Mutations in a minibinder designed against cytochrome c

Target, cytochrome c from Pseudomonadota: MRQRPTRPLRQLGAVWPWALLLCAAAQAQNANPQQGEQIANNGLPPSVASCASCHGSKGQGMAAFPPLAGQGASYLRSQLDAFADGARGNPIMAPIAKGLTPQQRADVATYFASLPSGIAASPGQADAKDKGAWLVERGRMQDGIPACSSCHGPGGAGVGAHFPAIAKLSASYMQEQIDAWKKGSRPPGPLGLMEGIAKKLSSDDVNAIAQYYAGASGAAKP

Starting binder, 86 residues: DFVFKLIEYVFVITGEKSALGYMQRQISKYVLRYLDDIEDEKERKKKANKTIKYIKSLIKNKRDQATKDSIKSMKILIKRIKKLIQ

Computed backbone of the complex, before any changes:
Amino acid sequence: MRQRPTRPLRQLGAVWPWALLLCAAAQAQNANPQQGEQIANNGLPPSVASCASCHGSKGQGMAAFPPLAGQGASYLRSQLDAFADGARGNPIMAPIAKGLTPQQRADVATYFASLPSGIAASPGQADAKDKGAWLVERGRMQDGIPACSSCHGPGGAGVGAHFPAIAKLSASYMQEQIDAWKKGSRPPGPLGLMEGIAKKLSSDDVNAIAQYYAGASGAAKP
Amino acid sequence: DFVFKLIEYVFVITGEKSALGYMQRQISKYVLRYLDDIEDEKERKKKANKTIKYIKSLIKNKRDQATKDSIKSMKILIKRIKKLIQ
Repeated sequence: MRQRPTRPLRQLGAVWPWALLLCAAAQAQNANPQQGEQIANNGLPPSVASCASCHGSKGQGMAAFPPLAGQGASYLRSQLDAFADGARGNPIMAPIAKGLTPQQRADVATYFASLPSGIAASPGQADAKDKGAWLVERGRMQDGIPACSSCHGPGGAGVGAHFPAIAKLSASYMQEQIDAWKKGSRPPGPLGLMEGIAKKLSSDDVNAIAQYYAGASGAAKP
Repeated sequence: DFVFKLIEYVFVITGEKSALGYMQRQISKYVLRYLDDIEDEKERKKKANKTIKYIKSLIKNKRDQATKDSIKSMKILIKRIKKLIQ
């Protein structure tokens, strides 16, 4: 009967999993919307411009700069993280996001999530004579395109922390994001859902969707 | 398969209970409409049975990643798919 000399396993492996868990937990816990508001209004001079100078004083968006008000905090945080680490490319937002610490990204995300979106979560009606209404409310099932409202909610107002509001996105911003998914310059999203949808949408489809929401968003507050 | 990706996503998603409830209802409606829109009865039944088998495999293999409400929702969806093709 021969006892094998077993080399003692290094104890380092037992510590590594716990250290990774602690790092993830620390990131999740410290959102401070008052600090987020200060950064949003004042930036971090000299290197980080105020969020409001592009996204509006109430986060309502301007031209090519999408609205942030009322978006899910987890969604906003994950987009800032993706800009900061280069997974989502943009020559304006990447350096801004890199100039924020992970805590500061959580703070601004929580602040903007607390602002009113101005989007009514009102169900729309499918209309076979209106391509946008049909795509948003019924989709194009033969192509595997679900109704936009099935995930993004009634009125495109968003659902929970992970499905953003899309009703106030400009047509040009929507086109840019669809193209970014098609080119692989934006992360696929959970299970590749939006990337898969983006690859099936034409420019005409995206324009029709944007026009439908622009006509419907008049239910939002002035 | 995009339909199966949607079903899996709703099965394992966590978050606020009201938002999860909405998503469960919307994805169930989408799956049923997708199956009902298949004109050929043989193909519809074939796809429906594949979908039921997939949902059952999620419950068996990924139960520990799902809430009790998600498991209940998927069992209800199975019953509704069976009714659709009966």

The site on the target was largely nonpolar. It comprised helix residues R138, M141, S149 to C151, L193 and I197, together with loops carrying G144 to P146, G153, P154, V159 to F163, P190 and L191. The binder met it with its first two helices. Below, residues numbered above 100 belong to the target and all others to the binder. All structures and binding effects here were computed, not measured in experiments.

1. The starting binder served as the first working design, and the first mutant combined F2->L and Y9->H in helix 1. F2 had rested against P146, L193 and I197, and Y9 against F163, P190, L191 and L193. The pair was predicted to be tolerated and was not adopted. No reliable pose showed how the replacements sat.

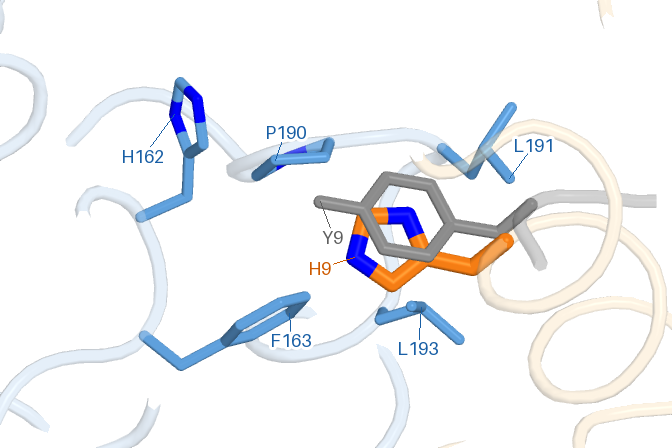
Y9->H is shown near target F163, P190, L191 and L193, with the old side chain gray, the new one orange and the target residues blue. Dashes in these pictures mark polar contacts in a single prediction; some don't hold up in repeat predictions, and the text doesn't count them.

2. R33->W, in helix 2, replaced an arginine that touched M141 and lay near the like charge of R138. The mutant scored level with the working design. Its placement was uncertain, but removing the repulsion apparently brought no net benefit.

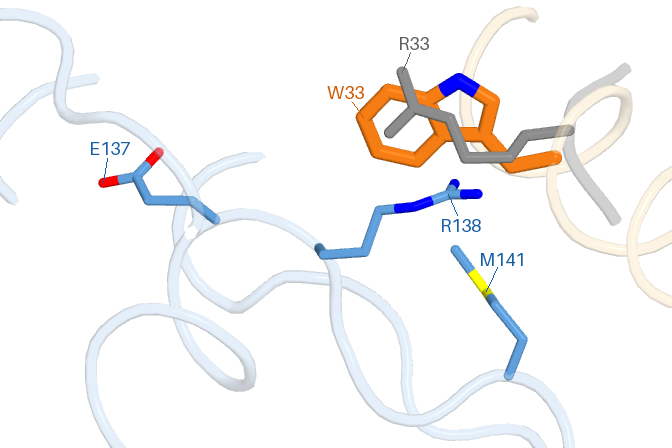
R33->W is shown with target E137, R138 and M141.

3. Y22->V replaced a helix 2 tyrosine that hydrogen-bonded to the S149 backbone and lay against G153, P154 and V159. The modelled interaction got weaker. The new contacts could not be established, although valine has neither the reach of the ring nor a hydroxyl, and either might have mattered.

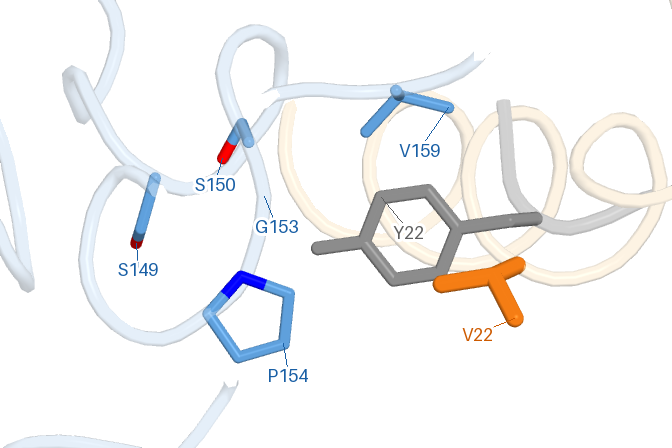
Y22->V is shown with target S149, G153, P154 and V159.

4. T14->M lengthened a helix 1 residue that only grazed H162. Predicted binding was essentially unchanged. M14 reached F163, I13 met L191, and E16 touched G160 and hydrogen-bonded to the A161 backbone. These added contacts yielded no advantage, and the mutation was not kept.

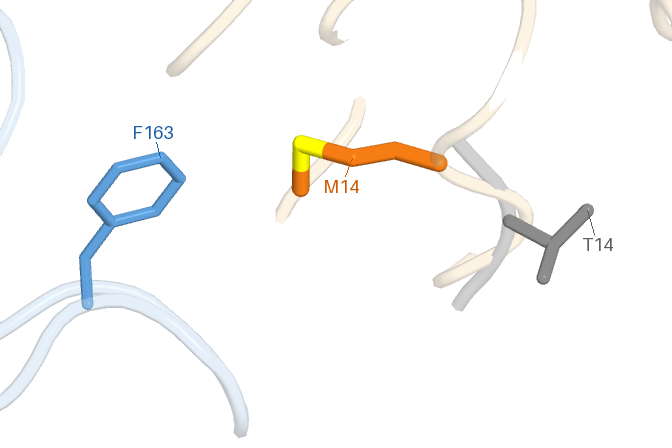
T14->M is shown beside target F163.

5. K5->W and M23->W placed a tryptophan on each interface helix. K5 had brushed L191 and L193, while M23 had sat against C151, V159 and F163. The result was a predicted loss, with no dependable pose. Crowding at the already engaged position 23 was a plausible cause, but the two mutations were not separated.

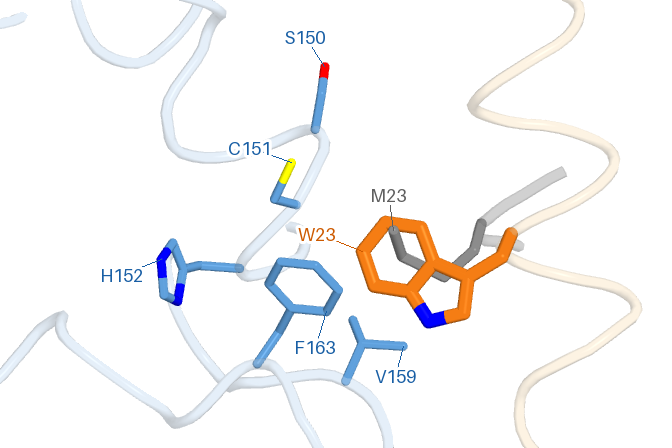
M23->W is shown among target C151, V159 and F163.

6. R33->N removed the charge beside R138 and M141, and T51->V altered a helix 3 residue with no lasting target contact. The mutant scored about the same as the working design. Its geometry was unresolved, but the result again suggested that the charge at position 33 cost little.

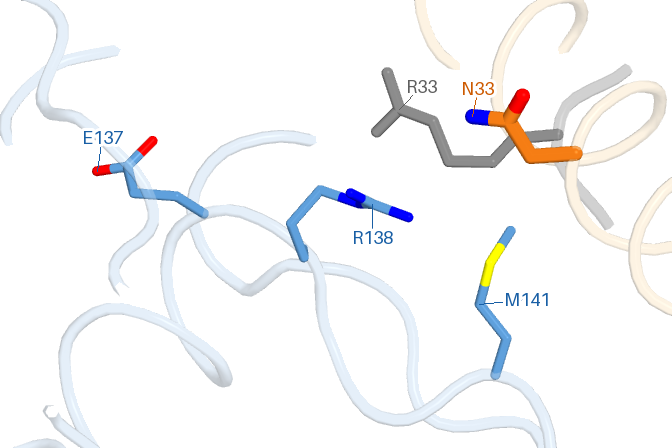
R33->N is shown with target E137, R138 and M141.

7. M23->F and Y30->W enlarged two helix 2 residues, the first facing C151, V159 and F163 and the second M141 and P146. Together they were predicted to be tolerated. No trustworthy pose emerged, so it remained open whether both rings were harmless or their effects cancelled.

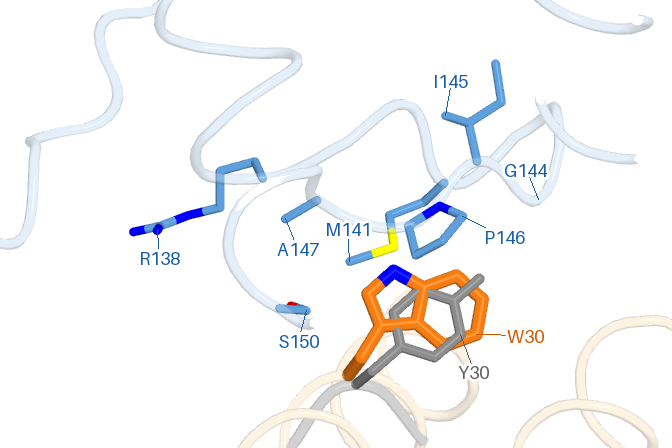
Y30->W is shown with target M141, G144 and P146.

8. F2->L was made alone, removing the ring that lay on P146, L193 and I197. There was neither a predicted gain nor a loss. L2 retained only the contact with L193, which suggested that the others were dispensable. The starting binder remained the working design.

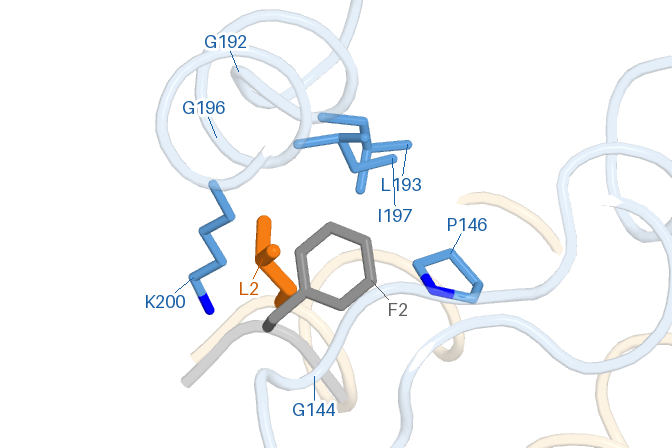
F2->L is shown with target P146, L193 and I197.

9. Q26->Y exchanged a helix 2 glutamine that rested on S150. The mutant scored below the working design and could not be placed with confidence. A large, rigid ring may have fitted poorly where a flexible amide had met the small, polar serine.

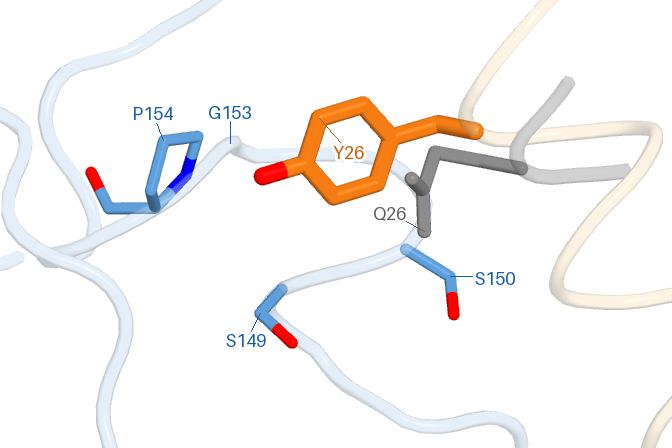
Q26->Y is shown with target S149, S150, G153 and P154.

10. Y22->T replaced the tyrosine that bonded to the S149 backbone and covered G153, P154 and V159. The modelled interaction held steady. Threonine resembles valine in size and shape but carries a hydroxyl, so polarity may have mattered more than bulk here, though no reliable pose supported this.

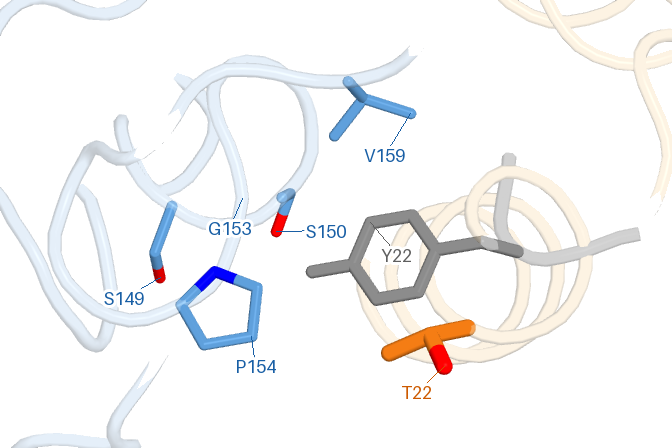
Y22->T is shown with target S149, G153, P154 and V159.

11. E8->Y changed a helix 1 glutamate that had no consistent contact with the target. It gave a predicted gain, and the mutant became the working design. Y8 lay against L191, I13 also met L191, and Y30 formed a hydrogen bond to the G144 backbone. The ring probably extended the nonpolar interface over a leucine that a carboxylate was ill suited to cover.

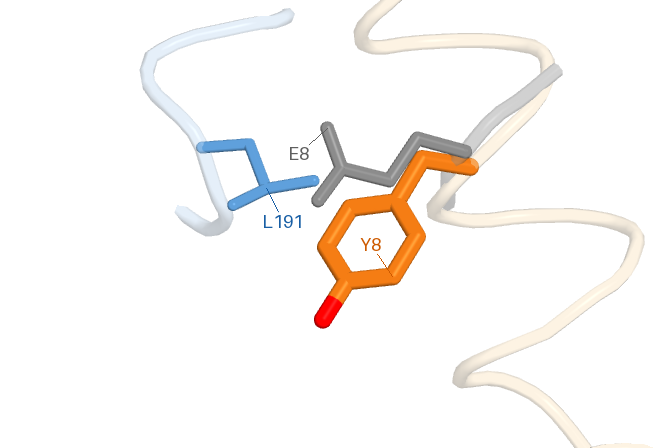
E8->Y is shown beside target L191.

12. L6->K put a charge in place of the helix 1 leucine that contacted L193. The predicted loss was large. No dependable structure was obtained, but burying a lysine against a nonpolar side chain would be expected to strip it of water without supplying a partner for its charge.

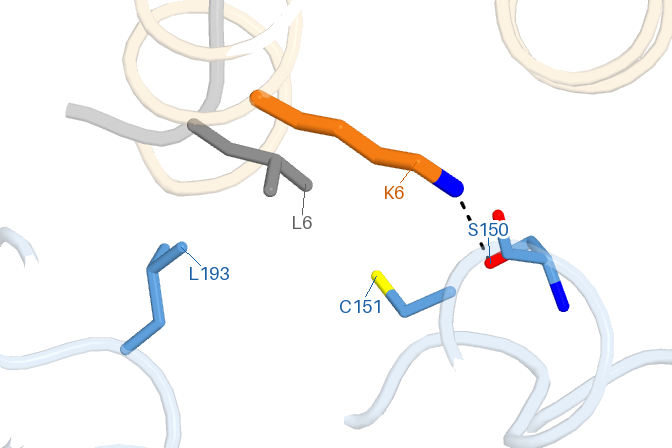
L6->K is shown with target S150, C151 and L193.

13. L20->E altered a loop residue with no persistent target contact, and D37->L a helix 2 residue that touched M141. The pair was predicted to be advantageous, and both were carried forward. L37 still met M141, while E20 stayed off the target. Leucine likely suited methionine better than aspartate had, and glutamate may have suited an exposed loop, but neither could be credited alone.

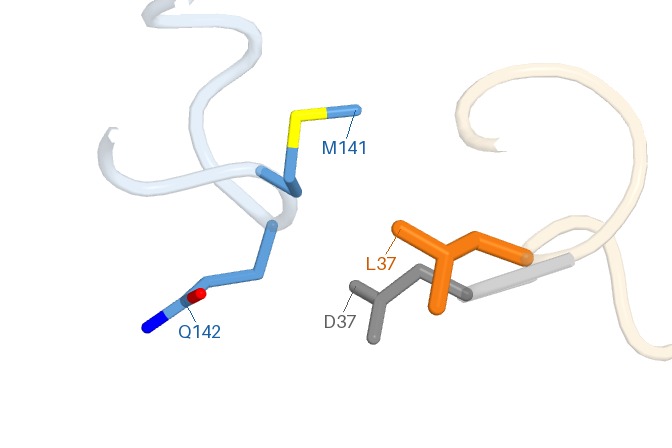
D37->L is shown with target M141 and Q142.

14. Y34->E replaced a helix 2 tyrosine that skimmed M141. The mutant scored on a par with the working design and was set aside. E34 made equally marginal contact, consistent with a rim position that contributed little.

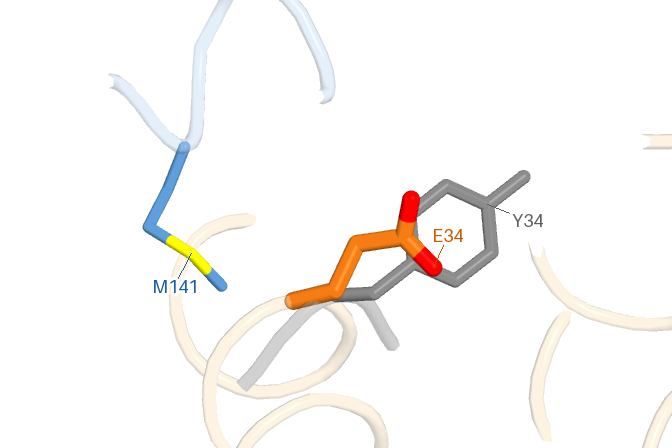
Y34->E is shown beside target M141.

15. F2->I substituted a beta-branched side chain for the ring contacting P146, L193 and I197. It was predicted to be damaging. I2 kept P146 and I197 but lost L193, while K5 gained a hydrogen bond to the L191 backbone. Since the tolerated leucine had kept L193, that contact seemed the important one, although the two were tested in different working designs.

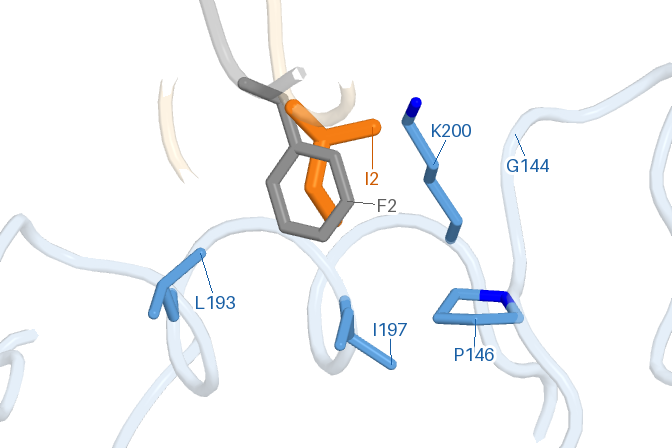
F2->I is shown with target P146, L193 and I197.

16. M23->V shortened the helix 2 side chain facing C151, V159 and F163. The modelled interaction got much stronger, and this mutant became the working design. V23 kept the same partners, while E16 gained contact with V159 and F163, and Y30 settled against G144. A compact, less flexible side chain may have let the surfaces fit more closely, in keeping with the lack of gain from mutants carrying aromatic rings here.

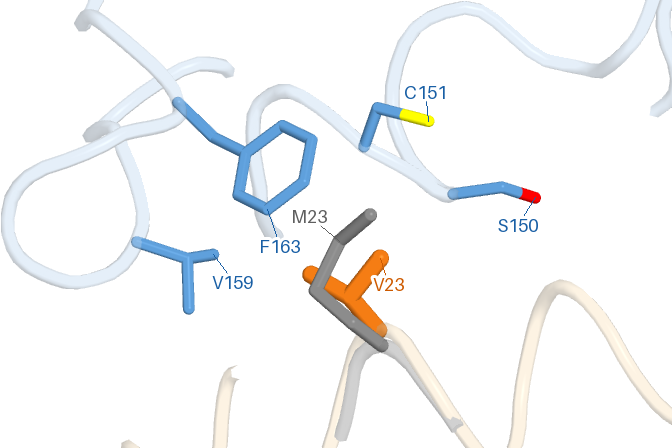
M23->V is shown among target S150, C151, V159 and F163.

17. L6->E introduced a charge opposite L193, and E16->D shortened a loop residue lying on V159 and F163. The mutant scored far below the working design. E6 still touched L193, but D16 had no stable contact. F2 also lost L193, Y22 its packing against S149, and Q26 its hydrogen bond to S150. Given the lysine result, charge at position 6 was a likely cause, though E16->D may have contributed.

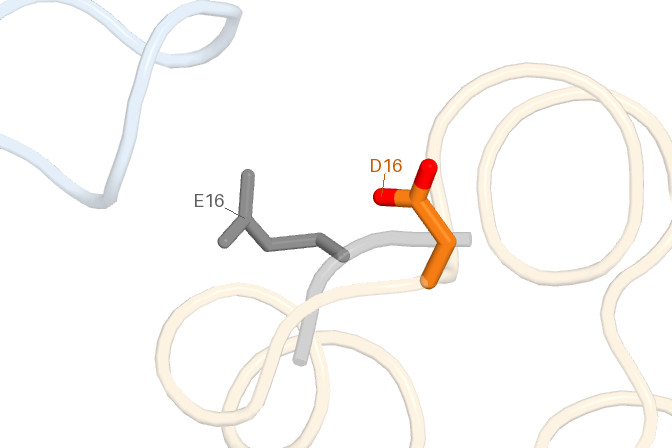
E16->D is shown with the old binder superimposed on the new pose.

18. T14->V replaced a threonine that now rested on H162, and Y34->E the tyrosine at the fringe of M141. The pair was predicted to be neutral and was not retained. V14 touched H162 and F163, and E34 remained marginal. E16 moved from V159 and F163 to G160 and A161, bonding to the A161 backbone, while Y30 lost its packing against G144. These changes may have offset one another.

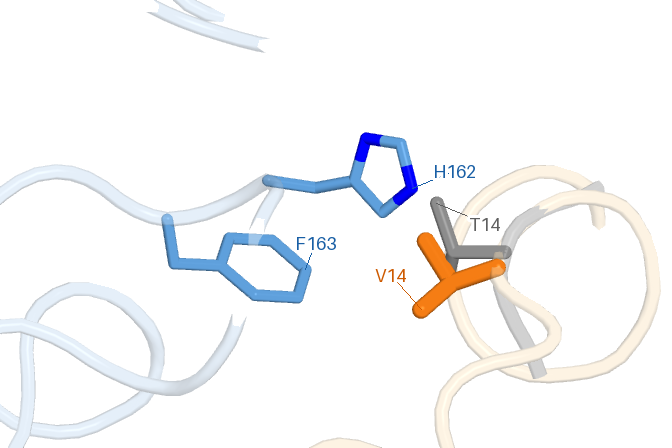
T14->V is shown with target H162 and F163.

The best design overall was mutant 16, which carried E8->Y, L20->E, M23->V and D37->L. It scored far above the starting binder in predicted binding, and its interface was modelled with confidence.

Final binder: DFVFKLIYYVFVITGEKSAEGYVQRQISKYVLRYLDLIEDEKERKKKANKTIKYIKSLIKNKRDQATKDSIKSMKILIKRIKKLIQ

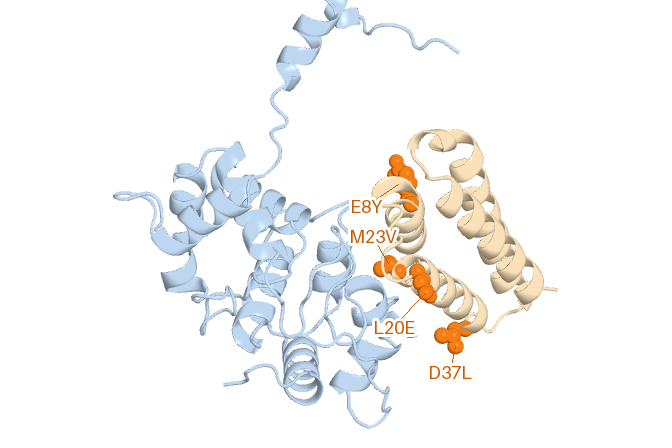
The final complex is shown with the target pale blue, the binder pale orange and the side chains that differ from the start as orange spheres.

Against this target, the predictions favored a nonpolar face on helix 1, with F2, L6 and Y9 gathered around L193 and with Y8 and I13 covering L191. On helix 2 they favored a small hydrophobic residue at position 23, against C151, V159 and F163. Beside it, Y22, Q26 and Y30 combined packing with hydrogen bonds to S149, S150 and G144, respectively. Leucine at position 37, on M141, was favored in combination with glutamate at 20, whereas positions 14, 33 and 34 appeared indifferent to the changes tried. The predictions argued most strongly against charge at position 6, and also against isoleucine at 2, valine at 22, tyrosine at 26 and paired tryptophans at 5 and 23.